Redesigning a nanobody against a phenylacetic acid degradation protein

The nanobody covers a patch of beta strands and adjoining loops on its target, a phenylacetic acid degradation protein from Bacteroidota. The strands present valines and threonines among charged side chains, and the loops are rich in lysine.

Target sequence: MEDRLKRLEQILKKDRFANHNEIRLVSVGIGTAVAEMPVSEKHLNGVNIIQGGALFTLADFAFAAASNSHGRIAVATQANITFFKGISSGKLTAVAKELNSGKTLSHYSVDIVDEKGVKIAYFTGAAFLKGEY

Starting nanobody: DVQLVESGGGSVQAGGSLRLSCAASGRTSSIFVMAWFRQAPGKEREFVVAIIREVAYASYADSVKGRFTISVDNAKDTVYLQMNSLKPEDTAVYYCAAGDPDDIYSEEDYYWGLGTQVTVSS

Residues are numbered sequentially along each chain, not by an antibody scheme. At the start, the binder's CDR2 lies mainly on the strands, around target Val34, Thr93 and Val95, while CDR3 meets the target loops at Phe84 and Lys85 and from Lys116 to Lys119. All structures and binding changes described here are computed predictions, not measurements. Each round makes one change to the parent, the best design so far.

1. Ile104Tyr replaces a CDR3 residue whose backbone hydrogen bonds to that of target Lys119. Predicted binding is improved, and the variant becomes the parent. The tyrosine only grazes target Phe84, but binder Val33 now meets target Gly117, and binder Tyr110 bonds to the backbone of target Val118. The benefit may come from a resettling of the loop.

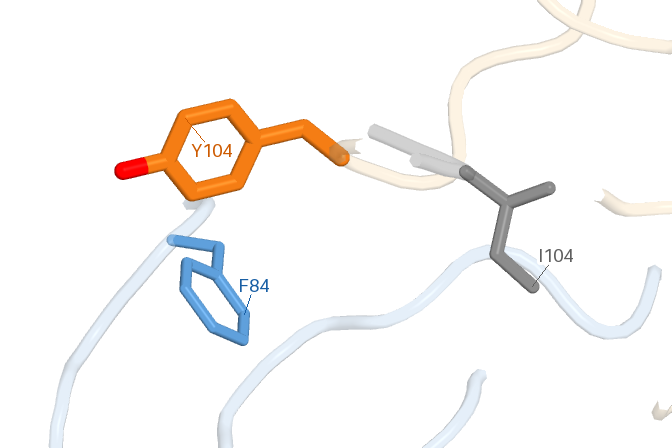
Ile104Tyr near target Phe84, with the old binder laid onto the new pose, the old side chain gray, the new one orange and the target blue. Only one of the repeated predictions is pictured each time, with dashes for its possible hydrogen bonds; the text counts only contacts that most of the models share.

2. Tyr105His alters the next CDR3 residue, which in this parent only brushes target Val118 and Lys119. Predicted affinity falls sharply, and the change is dropped. The variant cannot be placed on the target with confidence, and the tyrosine's light contacts do not explain so large a loss.

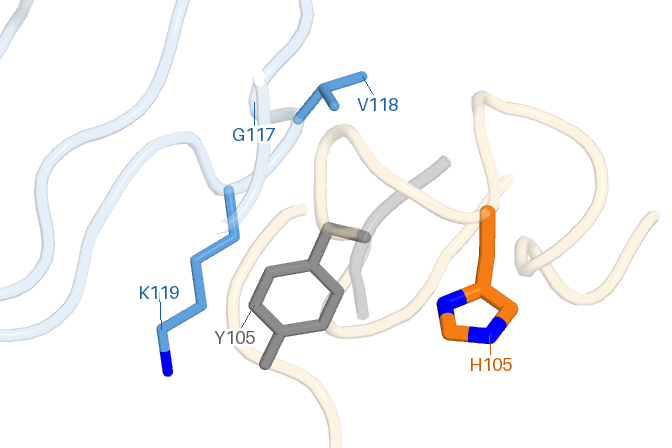
Tyr105His laid onto the parent's pose, beside target Gly117, Val118 and Lys119.

3. Phe32His changes a CDR1 ring that rests on target Val95, Asp111 and Val113. It is predicted to be strongly deleterious, so Phe32 stays. No reliable pose emerges, but a smaller, more polar ring plausibly makes a poor cover for the valines.

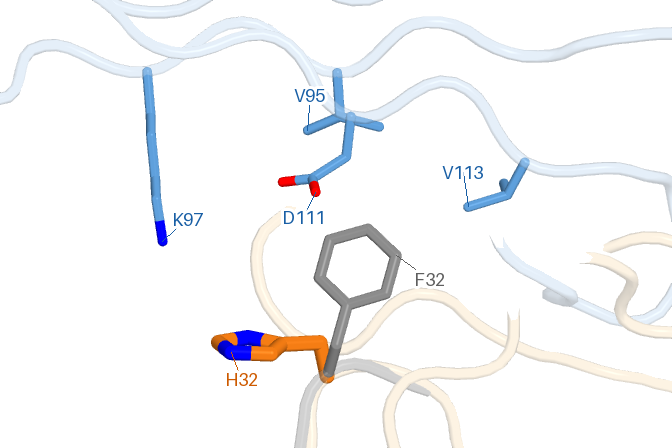
Phe32His laid onto the parent's pose, with target Val95, Lys97, Asp111 and Val113.

4. Ala50Tyr enlarges a CDR2 residue that touches only target Lys116. The change is expected to help and is carried forward. Tyr50 lies against target Val113, Glu115, Lys116 and Gly117 and hydrogen bonds to Thr93. Nearby contacts shift: binder Tyr57 also bonds to target Thr93, while binder Phe32 leaves target Val113. The new ring probably fills space between the strands and the loop.

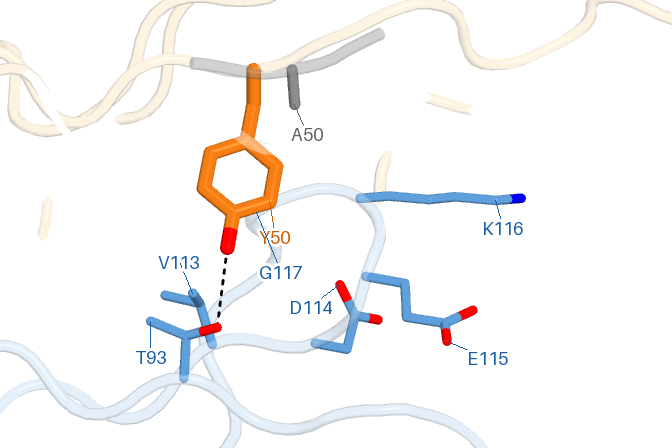
Ala50Tyr with target Thr93 and Val113 through Gly117.

5. Ser59Thr adds a methyl group to a CDR2 serine that now hydrogen bonds to target Lys91. Predicted binding is greatly reduced, and the parent stands. The variant has no dependable pose, so the cause is uncertain, but a branched side chain may not fit where the serine makes its bond.

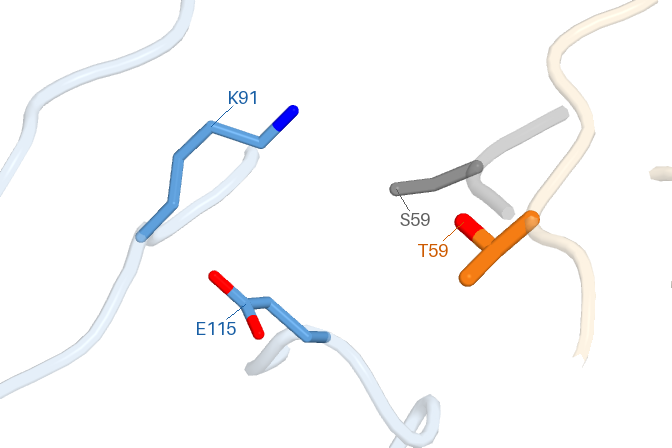
Ser59Thr beside target Lys91 and Glu115.

6. Tyr105Leu removes a CDR3 ring that, in the current parent, leans on target Phe84. Predicted affinity falls, and the tyrosine is retained. Leucine still reaches Phe84, but binder Tyr110 loses its packing against target Val118, suggesting an indirect cost elsewhere in the loop.

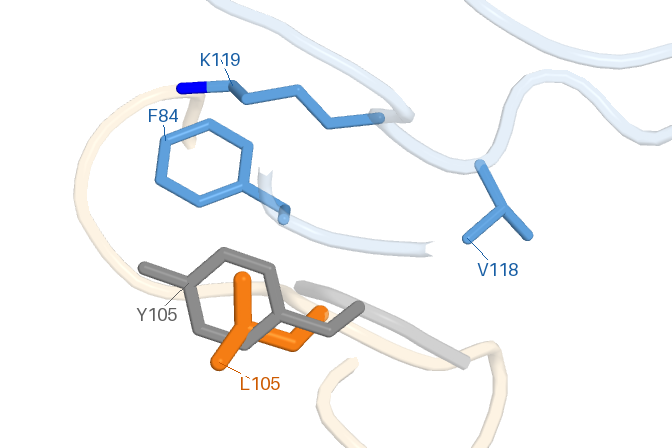
Tyr105Leu with target Phe84, Val118 and Lys119.

7. Tyr110Trp replaces a CDR3 tyrosine that touches target Val118 and hydrogen bonds to the backbone of Lys116, Gly117 and Val118. The change is predicted to be beneficial and joins the parent. Tryptophan gives up those bonds and lies over Gly117 and Val118. Binder Tyr104 moves from that loop to target Phe84, binder Tyr105 bonds through its backbone to target Lys85, and binder Phe32 regains target Val113. A broad ring may suit the exposed surface at a glycine, though the other shifts could also contribute.

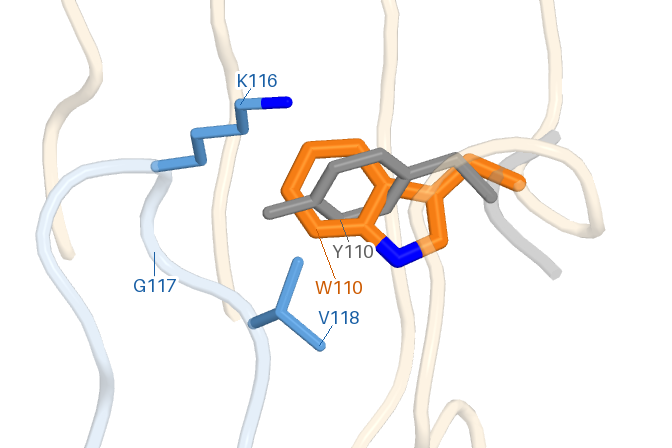
Tyr110Trp beside target Lys116, Gly117 and Val118.

8. Tyr105His is tried in the new parent, where the tyrosine contacts target Phe84 and its backbone bonds to Lys85. Predicted binding is essentially unchanged, and the parent is kept. Histidine only skims target Lys85 and Val118, so the tyrosine's contacts appear dispensable here. The contrast with round 2 shows that a change's predicted effect can depend on the rest of the binder.

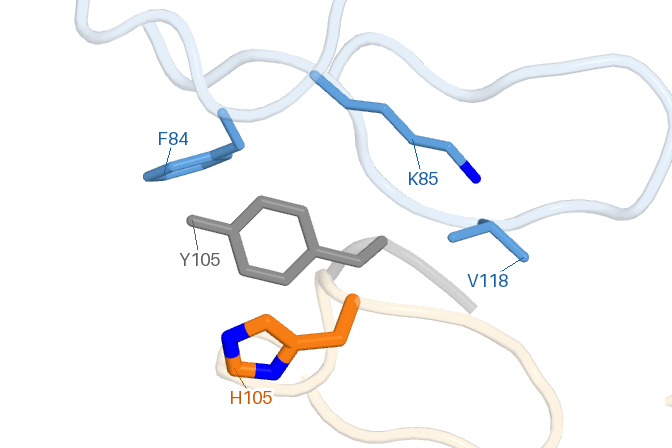
Tyr105His with target Phe84, Lys85 and Val118.

9. Tyr50Leu replaces the CDR2 ring that bonds to target Thr93 and covers Val113, Glu115, Lys116 and Gly117. Predicted affinity falls steeply, and the change is discarded. Leucine reaches only Lys116, and binder Tyr57 loses its packing on target Glu36 and its bond to target Lys91. The shorter, branched side chain seems unable to span the site and may unsettle its neighbours.

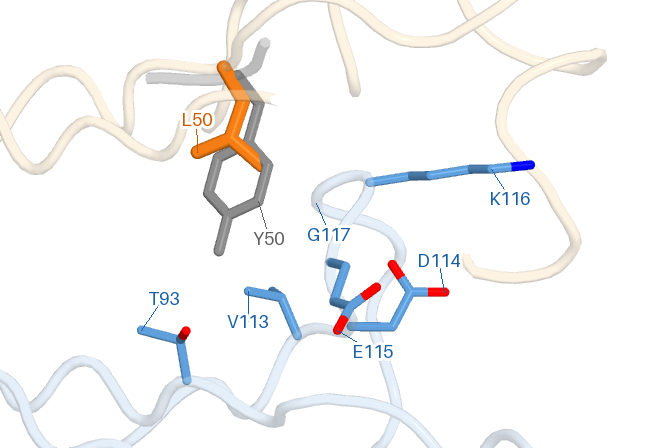
Tyr50Leu with target Thr93 and Val113 through Gly117.

10. Pro101Asp changes a CDR3 residue whose backbone hydrogen bonds to target Lys119. Predicted affinity rises, giving a new parent. Aspartate keeps that bond, while binder Phe32 gains packing against target Lys119 and binder Glu54 against target Lys97. A negative charge near these lysines, or a freer backbone, may be responsible, although no salt bridge to the aspartate appears.

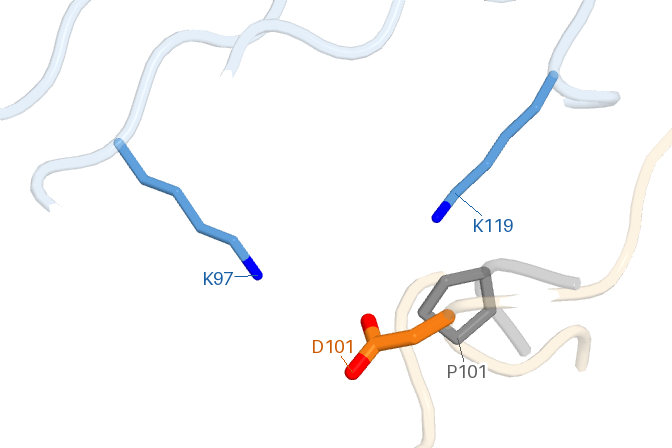
Pro101Asp near target Lys97 and Lys119.

11. Tyr50Ala restores the starting residue in place of the ring lying on target Val113, Glu115, Lys116 and Gly117. The reversal is expected to hurt and is not kept. Alanine touches only Lys116, and binder Ser59 trades its bond to target Lys91 for one to the backbone of target Glu115. This supports a space-filling role for the tyrosine.

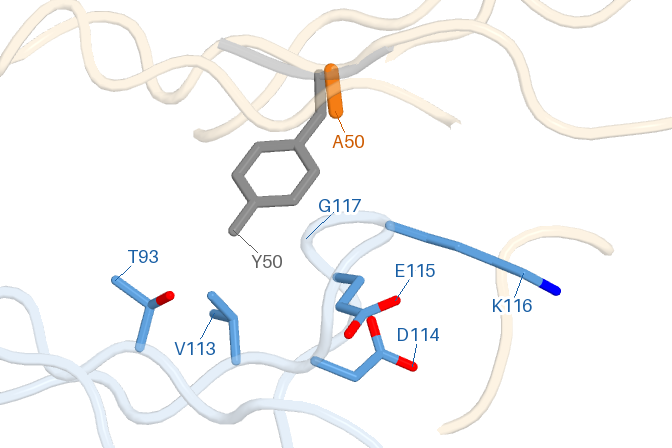
Tyr50Ala with target Thr93 and Val113 through Gly117.

12. Trp110Leu puts a smaller hydrophobic side chain where the CDR3 tryptophan covers target Gly117 and Val118. Predicted binding is reduced, so tryptophan remains. Leucine makes no lasting contact with the target, probably for lack of reach. Binder Asp101 also comes close to the like charge of target Asp111.

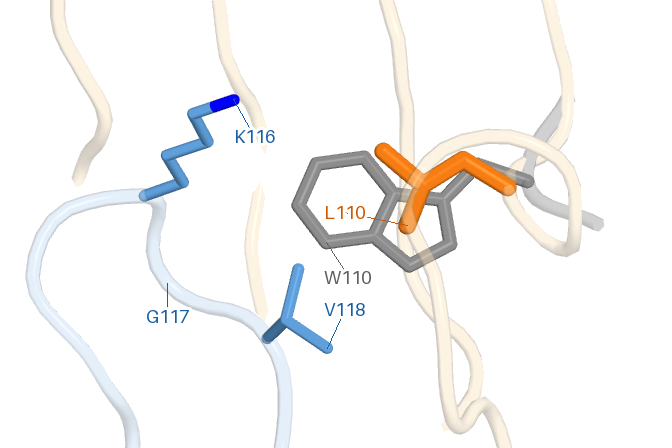
Trp110Leu beside target Lys116, Gly117 and Val118.

13. Trp110Asp exchanges the same ring over target Gly117 and Val118 for a short, acidic side chain. It is predicted to be highly deleterious and is rejected. Aspartate also fails to hold a contact, and binder Asp101 again nears target Asp111. In addition, binder Glu107 loses its salt bridge to target Lys116, and binder Ser59 and Tyr104 lose their respective contacts with target Lys91 and Lys119. Extra charge in an already acidic loop may explain the wider disruption.

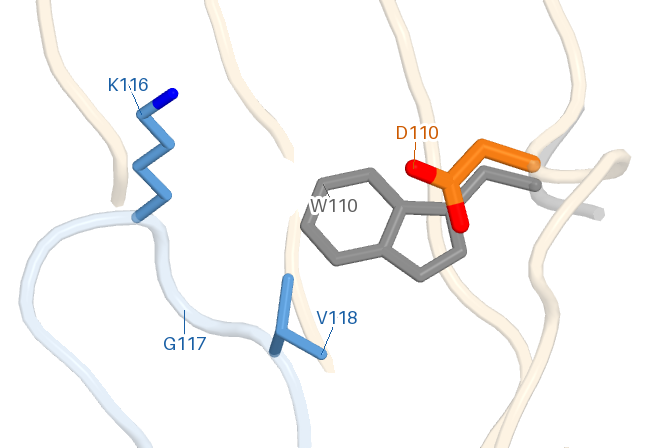
Trp110Asp beside target Lys116, Gly117 and Val118.

14. Asp103Glu lengthens a CDR3 side chain that makes only glancing contact with target Lys119. The change is predicted to be neutral and is not adopted. Glutamate has the same charge and the same marginal contact, which probably leaves the target little to distinguish.

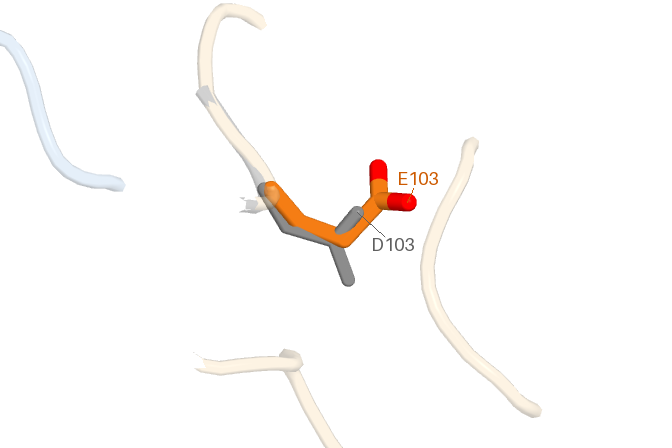
Asp103Glu, with no target residue close enough to be drawn.

15. Tyr57Asp replaces a CDR2 ring that lies across target Val26, Val34, Glu36 and Thr93 and hydrogen bonds to Glu36, Lys91 and Thr93. Predicted affinity falls a long way, and Tyr57 is retained. Aspartate touches only Val34, while binder Tyr50 loses target Val113 and binder Ser59 loses target Lys91. The likely cost is lost packing and hydrogen bonding, perhaps compounded by repulsion from target Glu36.

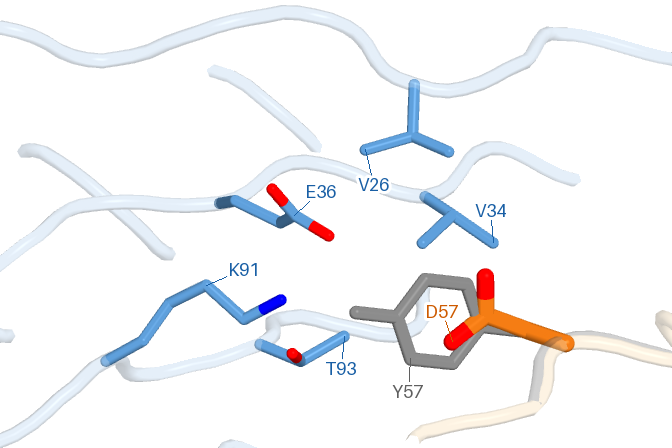
Tyr57Asp with target Val26, Val34, Glu36, Lys91 and Thr93.

16. Tyr50His substitutes a smaller ring for the one against target Val113, Glu115, Lys116 and Gly117. Predicted binding is reduced, and the parent stands. Histidine touches Lys116 and Gly117 and bonds to the backbone of Glu115 and Gly117, but misses Val113. The new polar bonds apparently do not make up for the tyrosine's wider coverage.

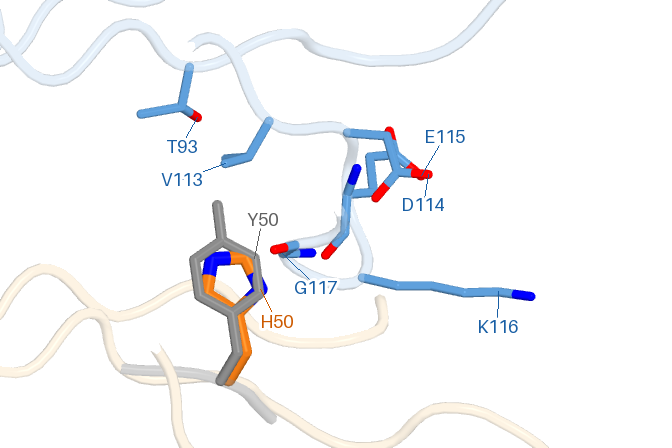
Tyr50His with target Thr93 and Val113 through Gly117.

The best design is the parent formed in round 10, carrying Ala50Tyr, Pro101Asp, Ile104Tyr and Tyr110Trp. Its predicted binding is greatly improved over the start, and its interface is modelled with confidence.

Final nanobody: DVQLVESGGGSVQAGGSLRLSCAASGRTSSIFVMAWFRQAPGKEREFVVYIIREVAYASYADSVKGRFTISVDNAKDTVYLQMNSLKPEDTAVYYCAAGDDDDYYSEEDWYWGLGTQVTVSS

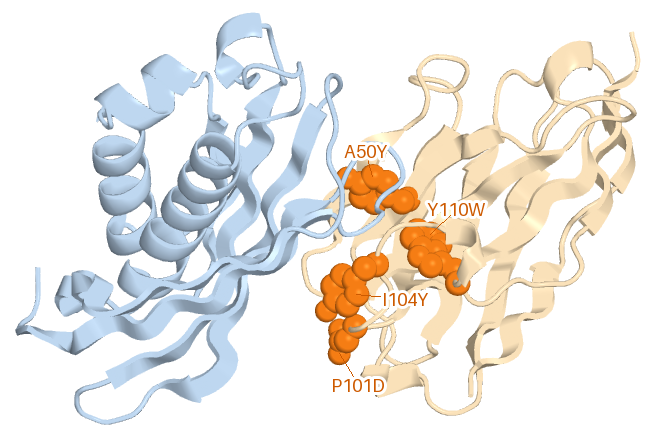
The final complex, with the target pale blue, the binder pale orange and the side chains that differ from the start as orange spheres.

Against this target, the predictions favor large aromatic side chains at the main contact points. Binder Tyr57 covers the strand valines and bonds to their polar neighbours, Tyr50 spans from target Val113 to the adjoining loop, and binder Trp110 lies over target Gly117 and Val118. Binder position 32, beside target Val113, prefers phenylalanine to histidine.

Around these rings, the favored binder has a small serine at 59 bonding to target Lys91, aspartate at 101 near target Lys119, and tyrosine at 104 against target Phe84 and Lys119. Binder Glu107 pairs with target Lys116, though its contribution is untested. Binder position 103 accepts either acidic residue, and tyrosine is the safest choice at 105, where leucine is disfavored and histidine depends on context. The predictions argue against smaller side chains at 50 and 110, threonine at 59, and especially aspartate in place of the ring at 57 or 110.